Target, the RNA-binding protein KhpA: MTMKMLVETIVKPLVDHPGDVKVTQELCNGEIKYRLTVHPEDVGKVIGKQGKVAKAIRMLLYSVGHHNDENVTLEIQ

Starting binder: SEEEEIDEIFDYFSESLEEAIEKKKISLAEAVDYFLAAFKEVHEKGELSEISKKILSNLEEFKKKIKEEEEQ

Predicted complex (target, then binder):
């Protein structure tokens, strides 16, 4: 819930189609999988040059997972 | 450009957070503070773009919500 809201709050200003931004969370075998879906035209904006934007989002999710002793992953589509 | 500014802020944040995690566990509130600090660092060089201002504002509102929930 909270991390889903945070990721949406960061990503929506970055894209041209904020209404297409979706974040889902799935618990699978003790691993938390986040999936960020954006409009196809906005994928590059969420990745950023040299992946800098995506890395920042992944580090954010990783830090919270690390704090809670949870394995966390992010897929961007 | 706005894209370069966003890349700079996010890169600064990820590098600072990565370094902090090596020393201790970082709470959600602390992670948000590292992000806010990255905006401050870039803002000291000049006016933030409209996109950066919106993300900054959103993060500040998110932080307030975290604090309110912790106090209840």

All structures and binding changes here were computed predictions, not laboratory measurements.

## Mutant 1

The starting binder received p.Asp7Ser + p.Phe62Met. Asp7, in helix 1, had only grazed target Gly48, Lys49, Lys52 and Val53, while Phe62, in helix 3, had rested on target Thr2 and Leu6. The short version: likely no change in binding, so the starting design remained the current lead.

Ser7 hydrogen-bonded to the backbone of target Lys49, and Met62 lay against target Leu6 and Thr9. Methionine, also large and nonpolar, plausibly stood in for the ring.

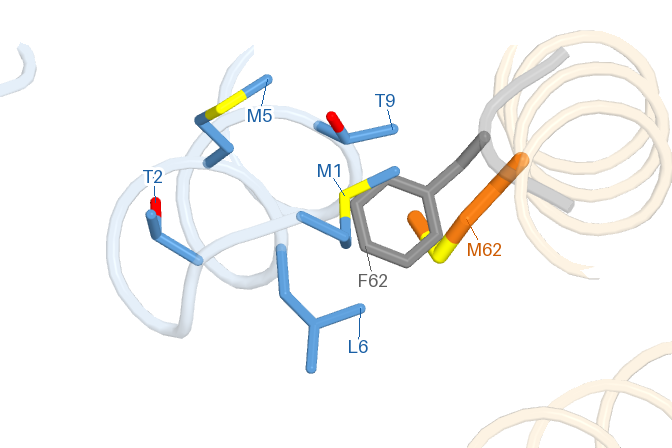
The binder's p.Phe62Met near target Met1, Thr2, Leu6 and Thr9, with the old side chain gray, the new one orange and target residues blue. Here and below, any dashes link polar atoms that lie close in one sampled model; the text counts only contacts that most of the models share.

## Mutant 2

In p.Glu18Ile + p.Lys25Ala, helix 1's Glu18 had touched target Met59 and formed a salt bridge with target Lys55. The loop residue Lys25 had contacted target His66 and His67 and paired with target Asp69. So edited, the binder was predicted to bind about as strongly, and the lead stood.

Ile18 kept target Met59 and Ala25 kept target His67. Both salt bridges vanished, suggesting that neither was essential, although binder Glu15 took over the pairing with target Lys55.

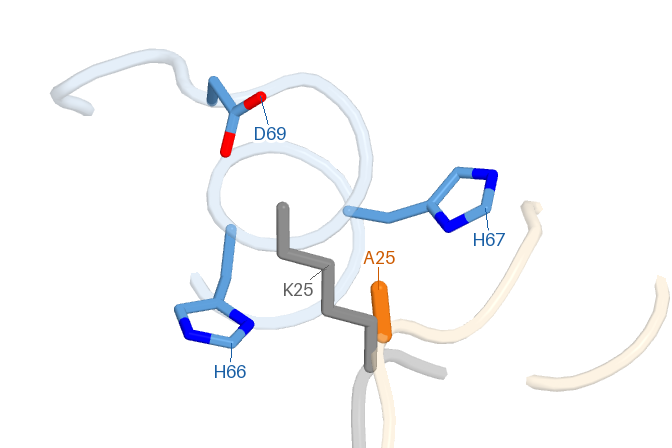
The binder's p.Lys25Ala beside target His66, His67 and Asp69.

## Mutant 3

Helix 3 received p.Ile55Tyr + p.Asn58Gln. Ile55 had sat against target Pro13 and Leu14, and Asn58 had hydrogen-bonded to the backbone of target Thr9. The predicted effect on binding was strongly negative, and the pair was dropped.

Tyr55 added a hydrogen bond to the backbone of target Ile10, but Gln58 hardly reached the target, and binder Lys54 and Leu59 lost their contacts. The bulky ring may have pushed helix 3 out of place.

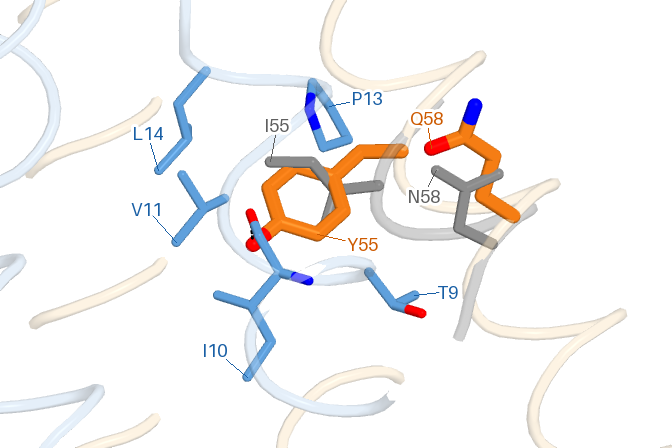
The binder's p.Ile55Tyr + p.Asn58Gln near target Thr9, Ile10, Pro13 and Leu14.

## Mutant 4

The mutations p.Lys25His + p.Ile55Met changed the loop lysine beside target His66, His67 and Asp69, and the isoleucine on target Pro13 and Leu14. In short, binding was likely worse, and the lead was unchanged.

His25 retained only target His67, while Met55 added target Ile10. Since Ala25 had been tolerated, the lost salt bridge seemed an insufficient explanation. Flexible methionine may have fitted less well, but the contacts did not settle this.

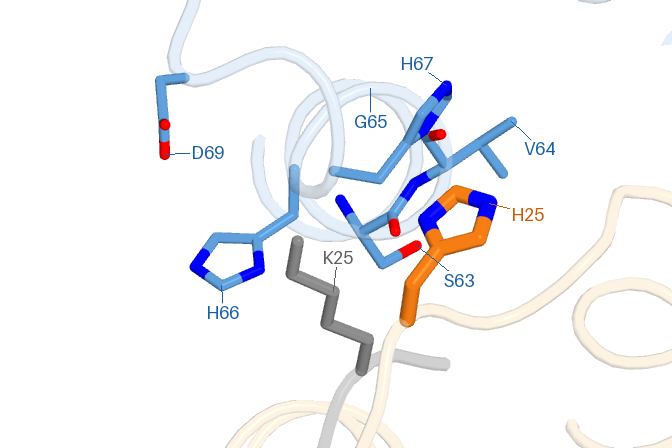
The binder's p.Lys25His near target His66, His67 and Asp69.

## Mutant 5

In p.Ile21His + p.Ile55Leu, helix 1's Ile21 had contacted target Tyr62, Ser63 and His66, and Ile55 had covered target Pro13 and Leu14. With these mutations, the binder was predicted to bind more strongly, and it became the current lead.

His21 kept all three partners and added target Met59, while Leu55 traded target Leu14 for Ile10. A polar ring plausibly suited the partly polar, aromatic surface facing position 21, although either mutation could have contributed.

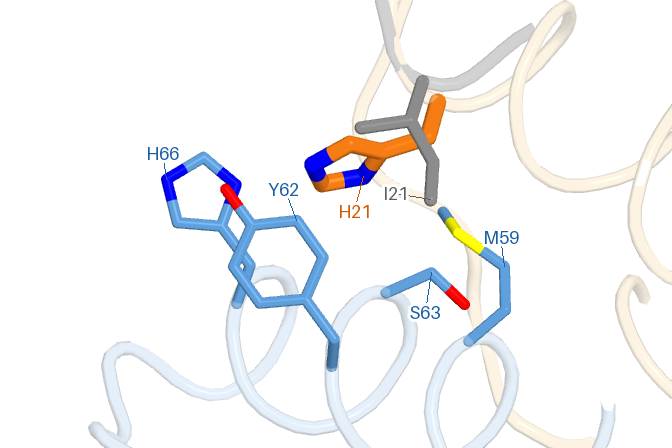
The binder's p.Ile21His among target Met59, Tyr62, Ser63 and His66.

## Mutant 6

Helix 1 received p.Glu18Leu + p.His21Ile. In the current lead, both old residues had touched target Met59, and His21 had also met target Tyr62, Ser63 and His66. The computed effect on binding was negative, so neither mutation was kept.

Leu18 stayed on target Met59, but Ile21 did not reach it, and binder Leu17 lost target Leu60. A nonpolar residue at 18 had been tolerated earlier, making the loss of histidine the likelier cause.

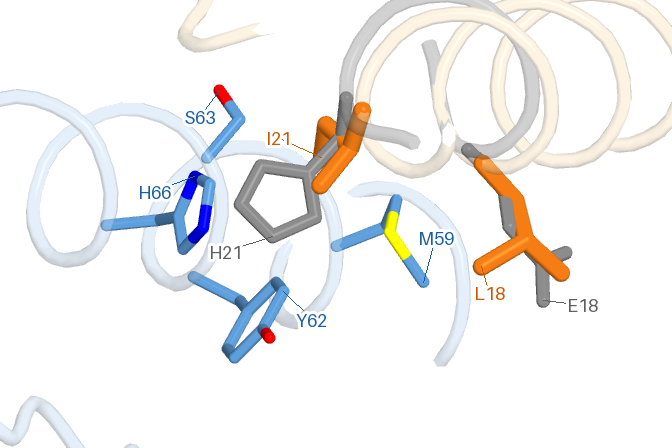
The binder's p.Glu18Leu + p.His21Ile near target Met59, Tyr62, Ser63 and His66.

## Mutant 7

In p.Phe35Tyr + p.Ile66Pro, helix 2's Phe35 had leaned on target Ile10, and helix 3's Ile66 on target Met1. The short version: likely much worse binding, leaving the lead in place.

The model could not place this binder reliably, so any explanation rested on chemistry. Tyrosine brought a hydroxyl to a nonpolar contact, and proline, lacking a backbone NH, could have disrupted helix 3.

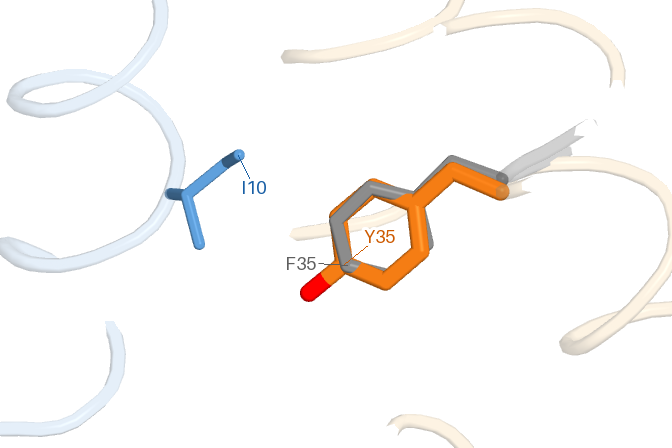
The binder's p.Phe35Tyr beside target Ile10.

## Mutant 8

The pair p.Phe13Tyr + p.Ile66Pro altered helix 1's contact with target Leu60 and helix 3's with target Met1. This binder was expected to bind far less strongly and was set aside.

Tyr13 only brushed target Ala56 and Leu60, and Pro66 made no consistent contact. Proline was common to this mutant and the previous one, making it a suspect, but a poorly accommodated hydroxyl could also have hurt both.

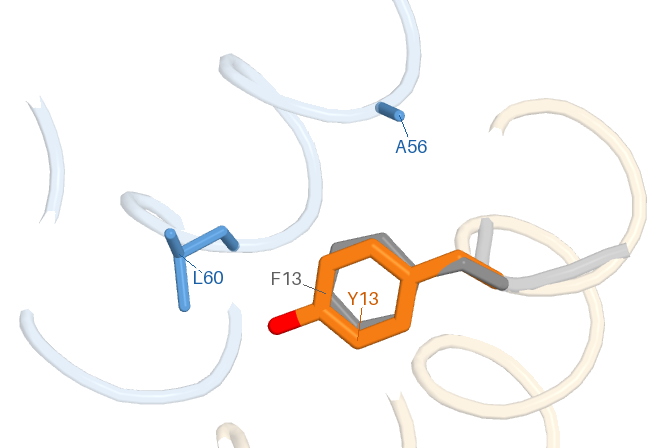
The binder's p.Phe13Tyr near target Ala56 and Leu60.

## Mutant 9

In p.Glu22Lys + p.Leu28Met, helix 1's Glu22 had lacked a consistent target partner. Leu28, in helix 2, had touched target Met1, Thr2, Met3, Leu6 and Val64. The predicted effect on binding was positive, and both mutations entered the current lead.

Lys22 also stayed clear of the target, and Met28 kept every partner except Val64. The contacts thus did not explain the gain. Methionine may have conformed better to the target's N-terminus, or the charge reversal may have helped indirectly.

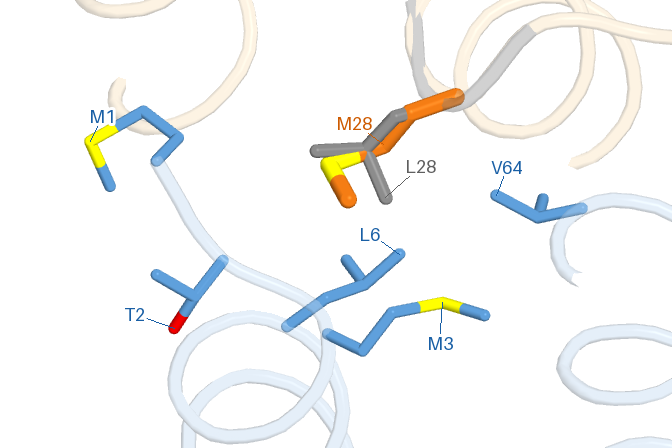
The binder's p.Leu28Met among target Met1, Thr2, Met3, Leu6 and Val64.

## Mutant 10

In p.His21Ile + p.Met28Leu, His21 had contacted target Met59, Tyr62 and His66, and Met28 had contacted target Met1, Thr2, Met3 and Leu6. In brief, binding was likely worse, and the lead was retained.

Ile21 touched target Tyr62 and Ser63, while Leu28 held only target Val64. This was consistent with His21 and Met28 being useful, without separating their contributions.

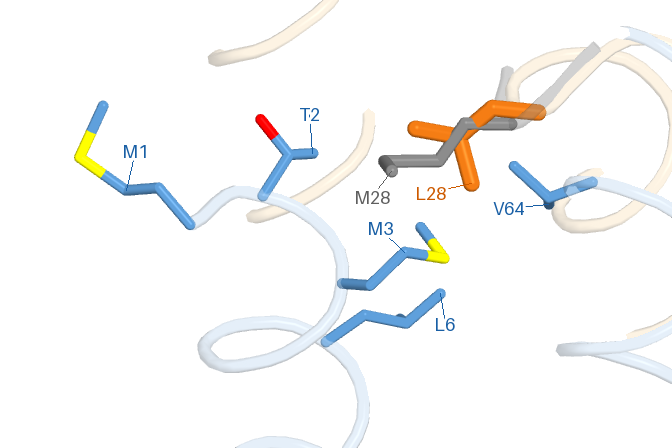
The binder's p.Met28Leu near target Met1, Thr2, Met3, Leu6 and Val64.

## Mutant 11

Helix 3 received p.Phe62Ala + p.Lys65Met. Phe62 had spanned target Met1, Met5, Leu6 and Thr9, and Lys65 had touched target Met1. Edited this way, the binder was predicted to bind less strongly, so the lead stood.

Met65 preserved its contact, but Ala62 scarcely reached the target. Given the earlier tolerance of Met62, the position probably needed nonpolar bulk more than a ring.

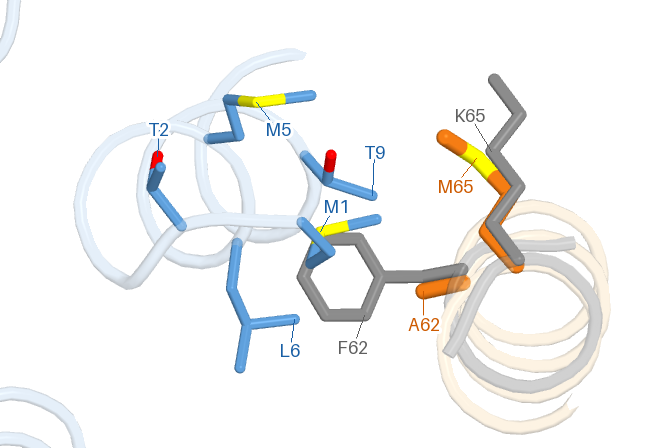
The binder's p.Phe62Ala + p.Lys65Met near target Met1, Met5, Leu6 and Thr9.

## Mutant 12

In p.Leu17Asn + p.Lys25Asn, helix 1's Leu17 had nestled against target Met59, Leu60 and Ser63, while Lys25 had engaged target His66, His67 and Asp69. The modelled effect on binding was strongly negative, and the pair was discarded.

Both asparagines made only marginal contact. Because position 25 had accepted alanine, the likelier problem was a polar amide at 17 facing a largely hydrophobic patch.

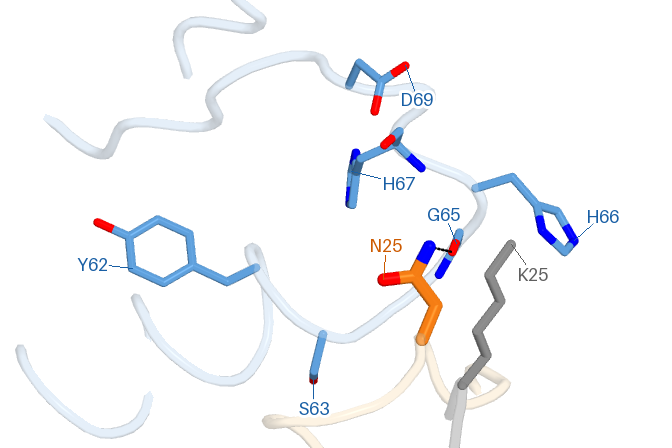
The binder's p.Lys25Asn near target Ser63, His66, His67 and Asp69.

## Mutant 13

The mutations p.Leu17Ile + p.Phe62Lys replaced the leucine on target Met59, Leu60 and Ser63, and the ring on target Met1, Met5, Leu6 and Thr9. The short version: likely far worse binding, with no change of lead.

No dependable binding arrangement emerged. Lysine put a charge at a mostly nonpolar site, and isoleucine's branch near the backbone may have fitted poorly at 17.

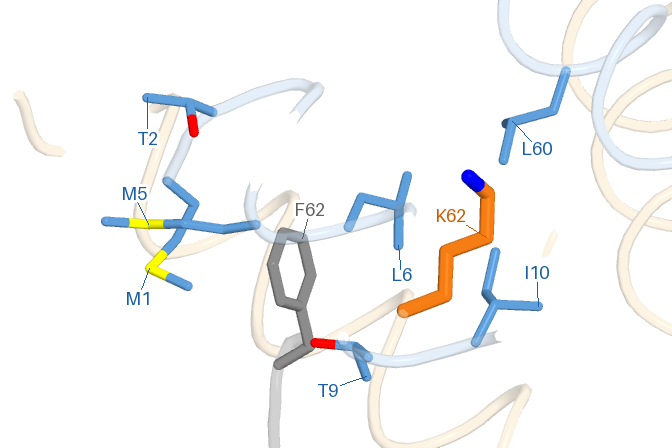
The binder's p.Phe62Lys, laid onto the earlier design's pose, near target Met1, Met5, Leu6 and Thr9.

## Mutant 14

In p.Leu17Pro + p.Lys25Ile, Leu17 had again supplied the contacts with target Met59, Leu60 and Ser63, and Lys25 those with target His66, His67 and Asp69. This binder was predicted to bind much less strongly and was not carried forward.

Pro17 merely grazed target Lys55, and Ile25 kept only target His67. Binder Glu18 and His21 both lost target Met59, suggesting that proline distorted helix 1 besides removing leucine's packing.

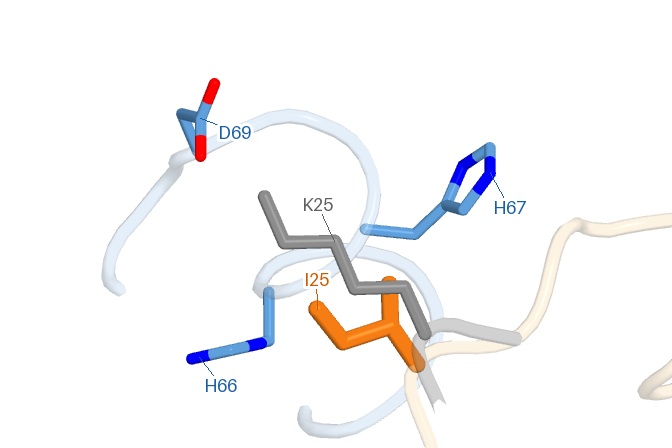
The binder's p.Lys25Ile beside target His66, His67 and Asp69.

## Mutant 15

The loop between helices 1 and 2 received p.Ile26Gln + p.Ser27Leu. Ile26 had lightly touched target Ser63, Val64 and His67, and Ser27 had contacted target His67. The predicted effect on binding was strongly negative, and the lead stayed.

The binder's placement was too uncertain for contacts to explain this. Ile26 may have supported the binder's own core, and serines in such positions often cap the following helix, which leucine cannot do.

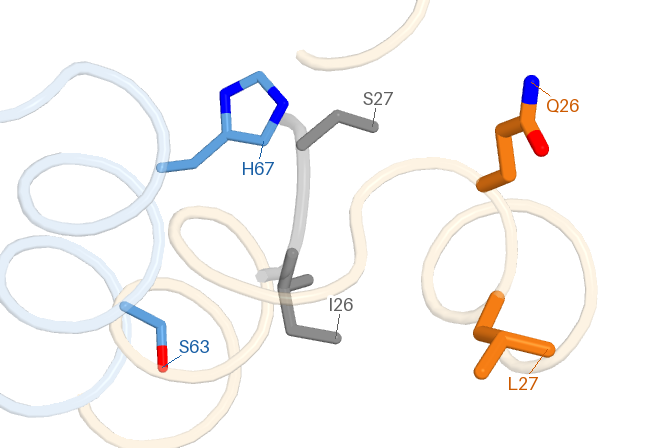
The binder's p.Ile26Gln + p.Ser27Leu, laid onto the earlier design's pose, near target Ser63 and His67.

## Mutant 16

In p.Phe13Ile + p.Glu69Phe, Phe13 had rested on target Leu60, and helix 3's Glu69 had hydrogen-bonded to the backbone of target Met1. In short, binding was likely much worse, and neither mutation was kept.

Ile13 lost target Leu60 and only skimmed target Ala56, while Phe69 lost the hydrogen bond. Isoleucine was probably too short, and the phenyl side chain could not replace glutamate's polar interaction.

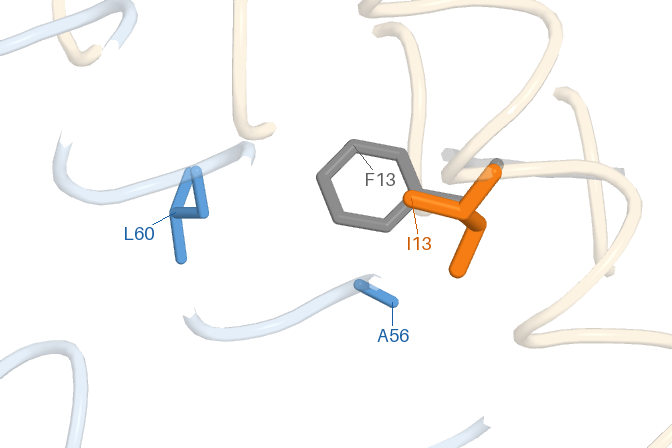
The binder's p.Phe13Ile near target Ala56 and Leu60.

## Mutant 17

In p.Leu17Tyr + p.Leu59Tyr, Leu17 had fitted against target Met59, Leu60 and Ser63, while helix 3's Leu59 had just brushed target Leu6, Thr9 and Ile10. The resulting binder was expected to bind far less strongly, so the lead stood.

Tyr17 hydrogen-bonded to target Ser63 but lost target Leu60, and Tyr59 met target Ile10. Binder Asp7, Phe10 and Ser14 each lost an interaction, suggesting that the larger rings displaced helix 1.

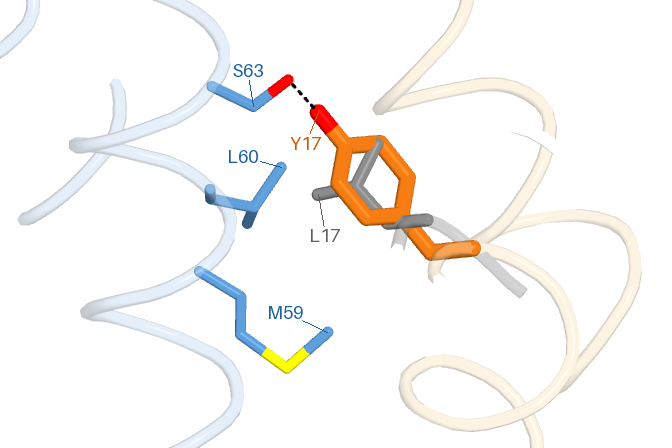
The binder's p.Leu17Tyr among target Met59, Leu60 and Ser63.

## What the predictions favored

The best design was mutant 9, carrying p.Ile21His + p.Glu22Lys + p.Leu28Met + p.Ile55Leu. It had a confidently modelled interface and was predicted to bind more strongly than the starting binder.

Final binder: SEEEEIDEIFDYFSESLEEAHKKKKISMAEAVDYFLAAFKEVHEKGELSEISKKLLSNLEEFKKKIKEEEEQ

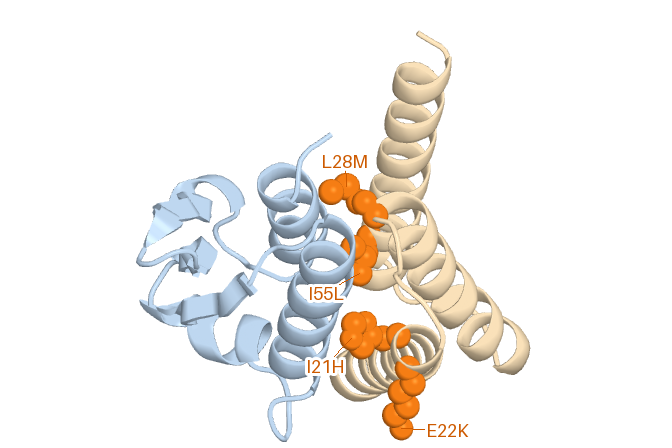
The final complex, with the target pale blue, the binder pale orange and side chains that differ from the start as orange spheres.

The predictions favored closely fitting nonpolar side chains against two target helices, though pairing the mutations left every individual preference an inference. On binder helix 1, Phe10, never mutated, bridged target Ile10, Leu14, Val53 and Ala56. Phe13 and Leu17 covered target Leu60, and every mutant replacing either was predicted to bind far worse. Histidine was preferred to isoleucine at 21, facing target Met59, Tyr62 and His66.

Along the target's N-terminal stretch, the models favored binder Met28 against Met1 through Leu6, binder Leu55 against Ile10 and Pro13, and a large nonpolar residue at binder position 62. Binder Phe35 and Glu69 appeared worth retaining, as did the loop's Ile26 and Ser27, whereas positions 7, 18 and 25 tolerated some change.

The predictions argued against proline within the helices, polar or charged groups at nonpolar contacts, shrinking the large contact residues, and crowding the interface with tyrosine, even when it offered a new hydrogen bond.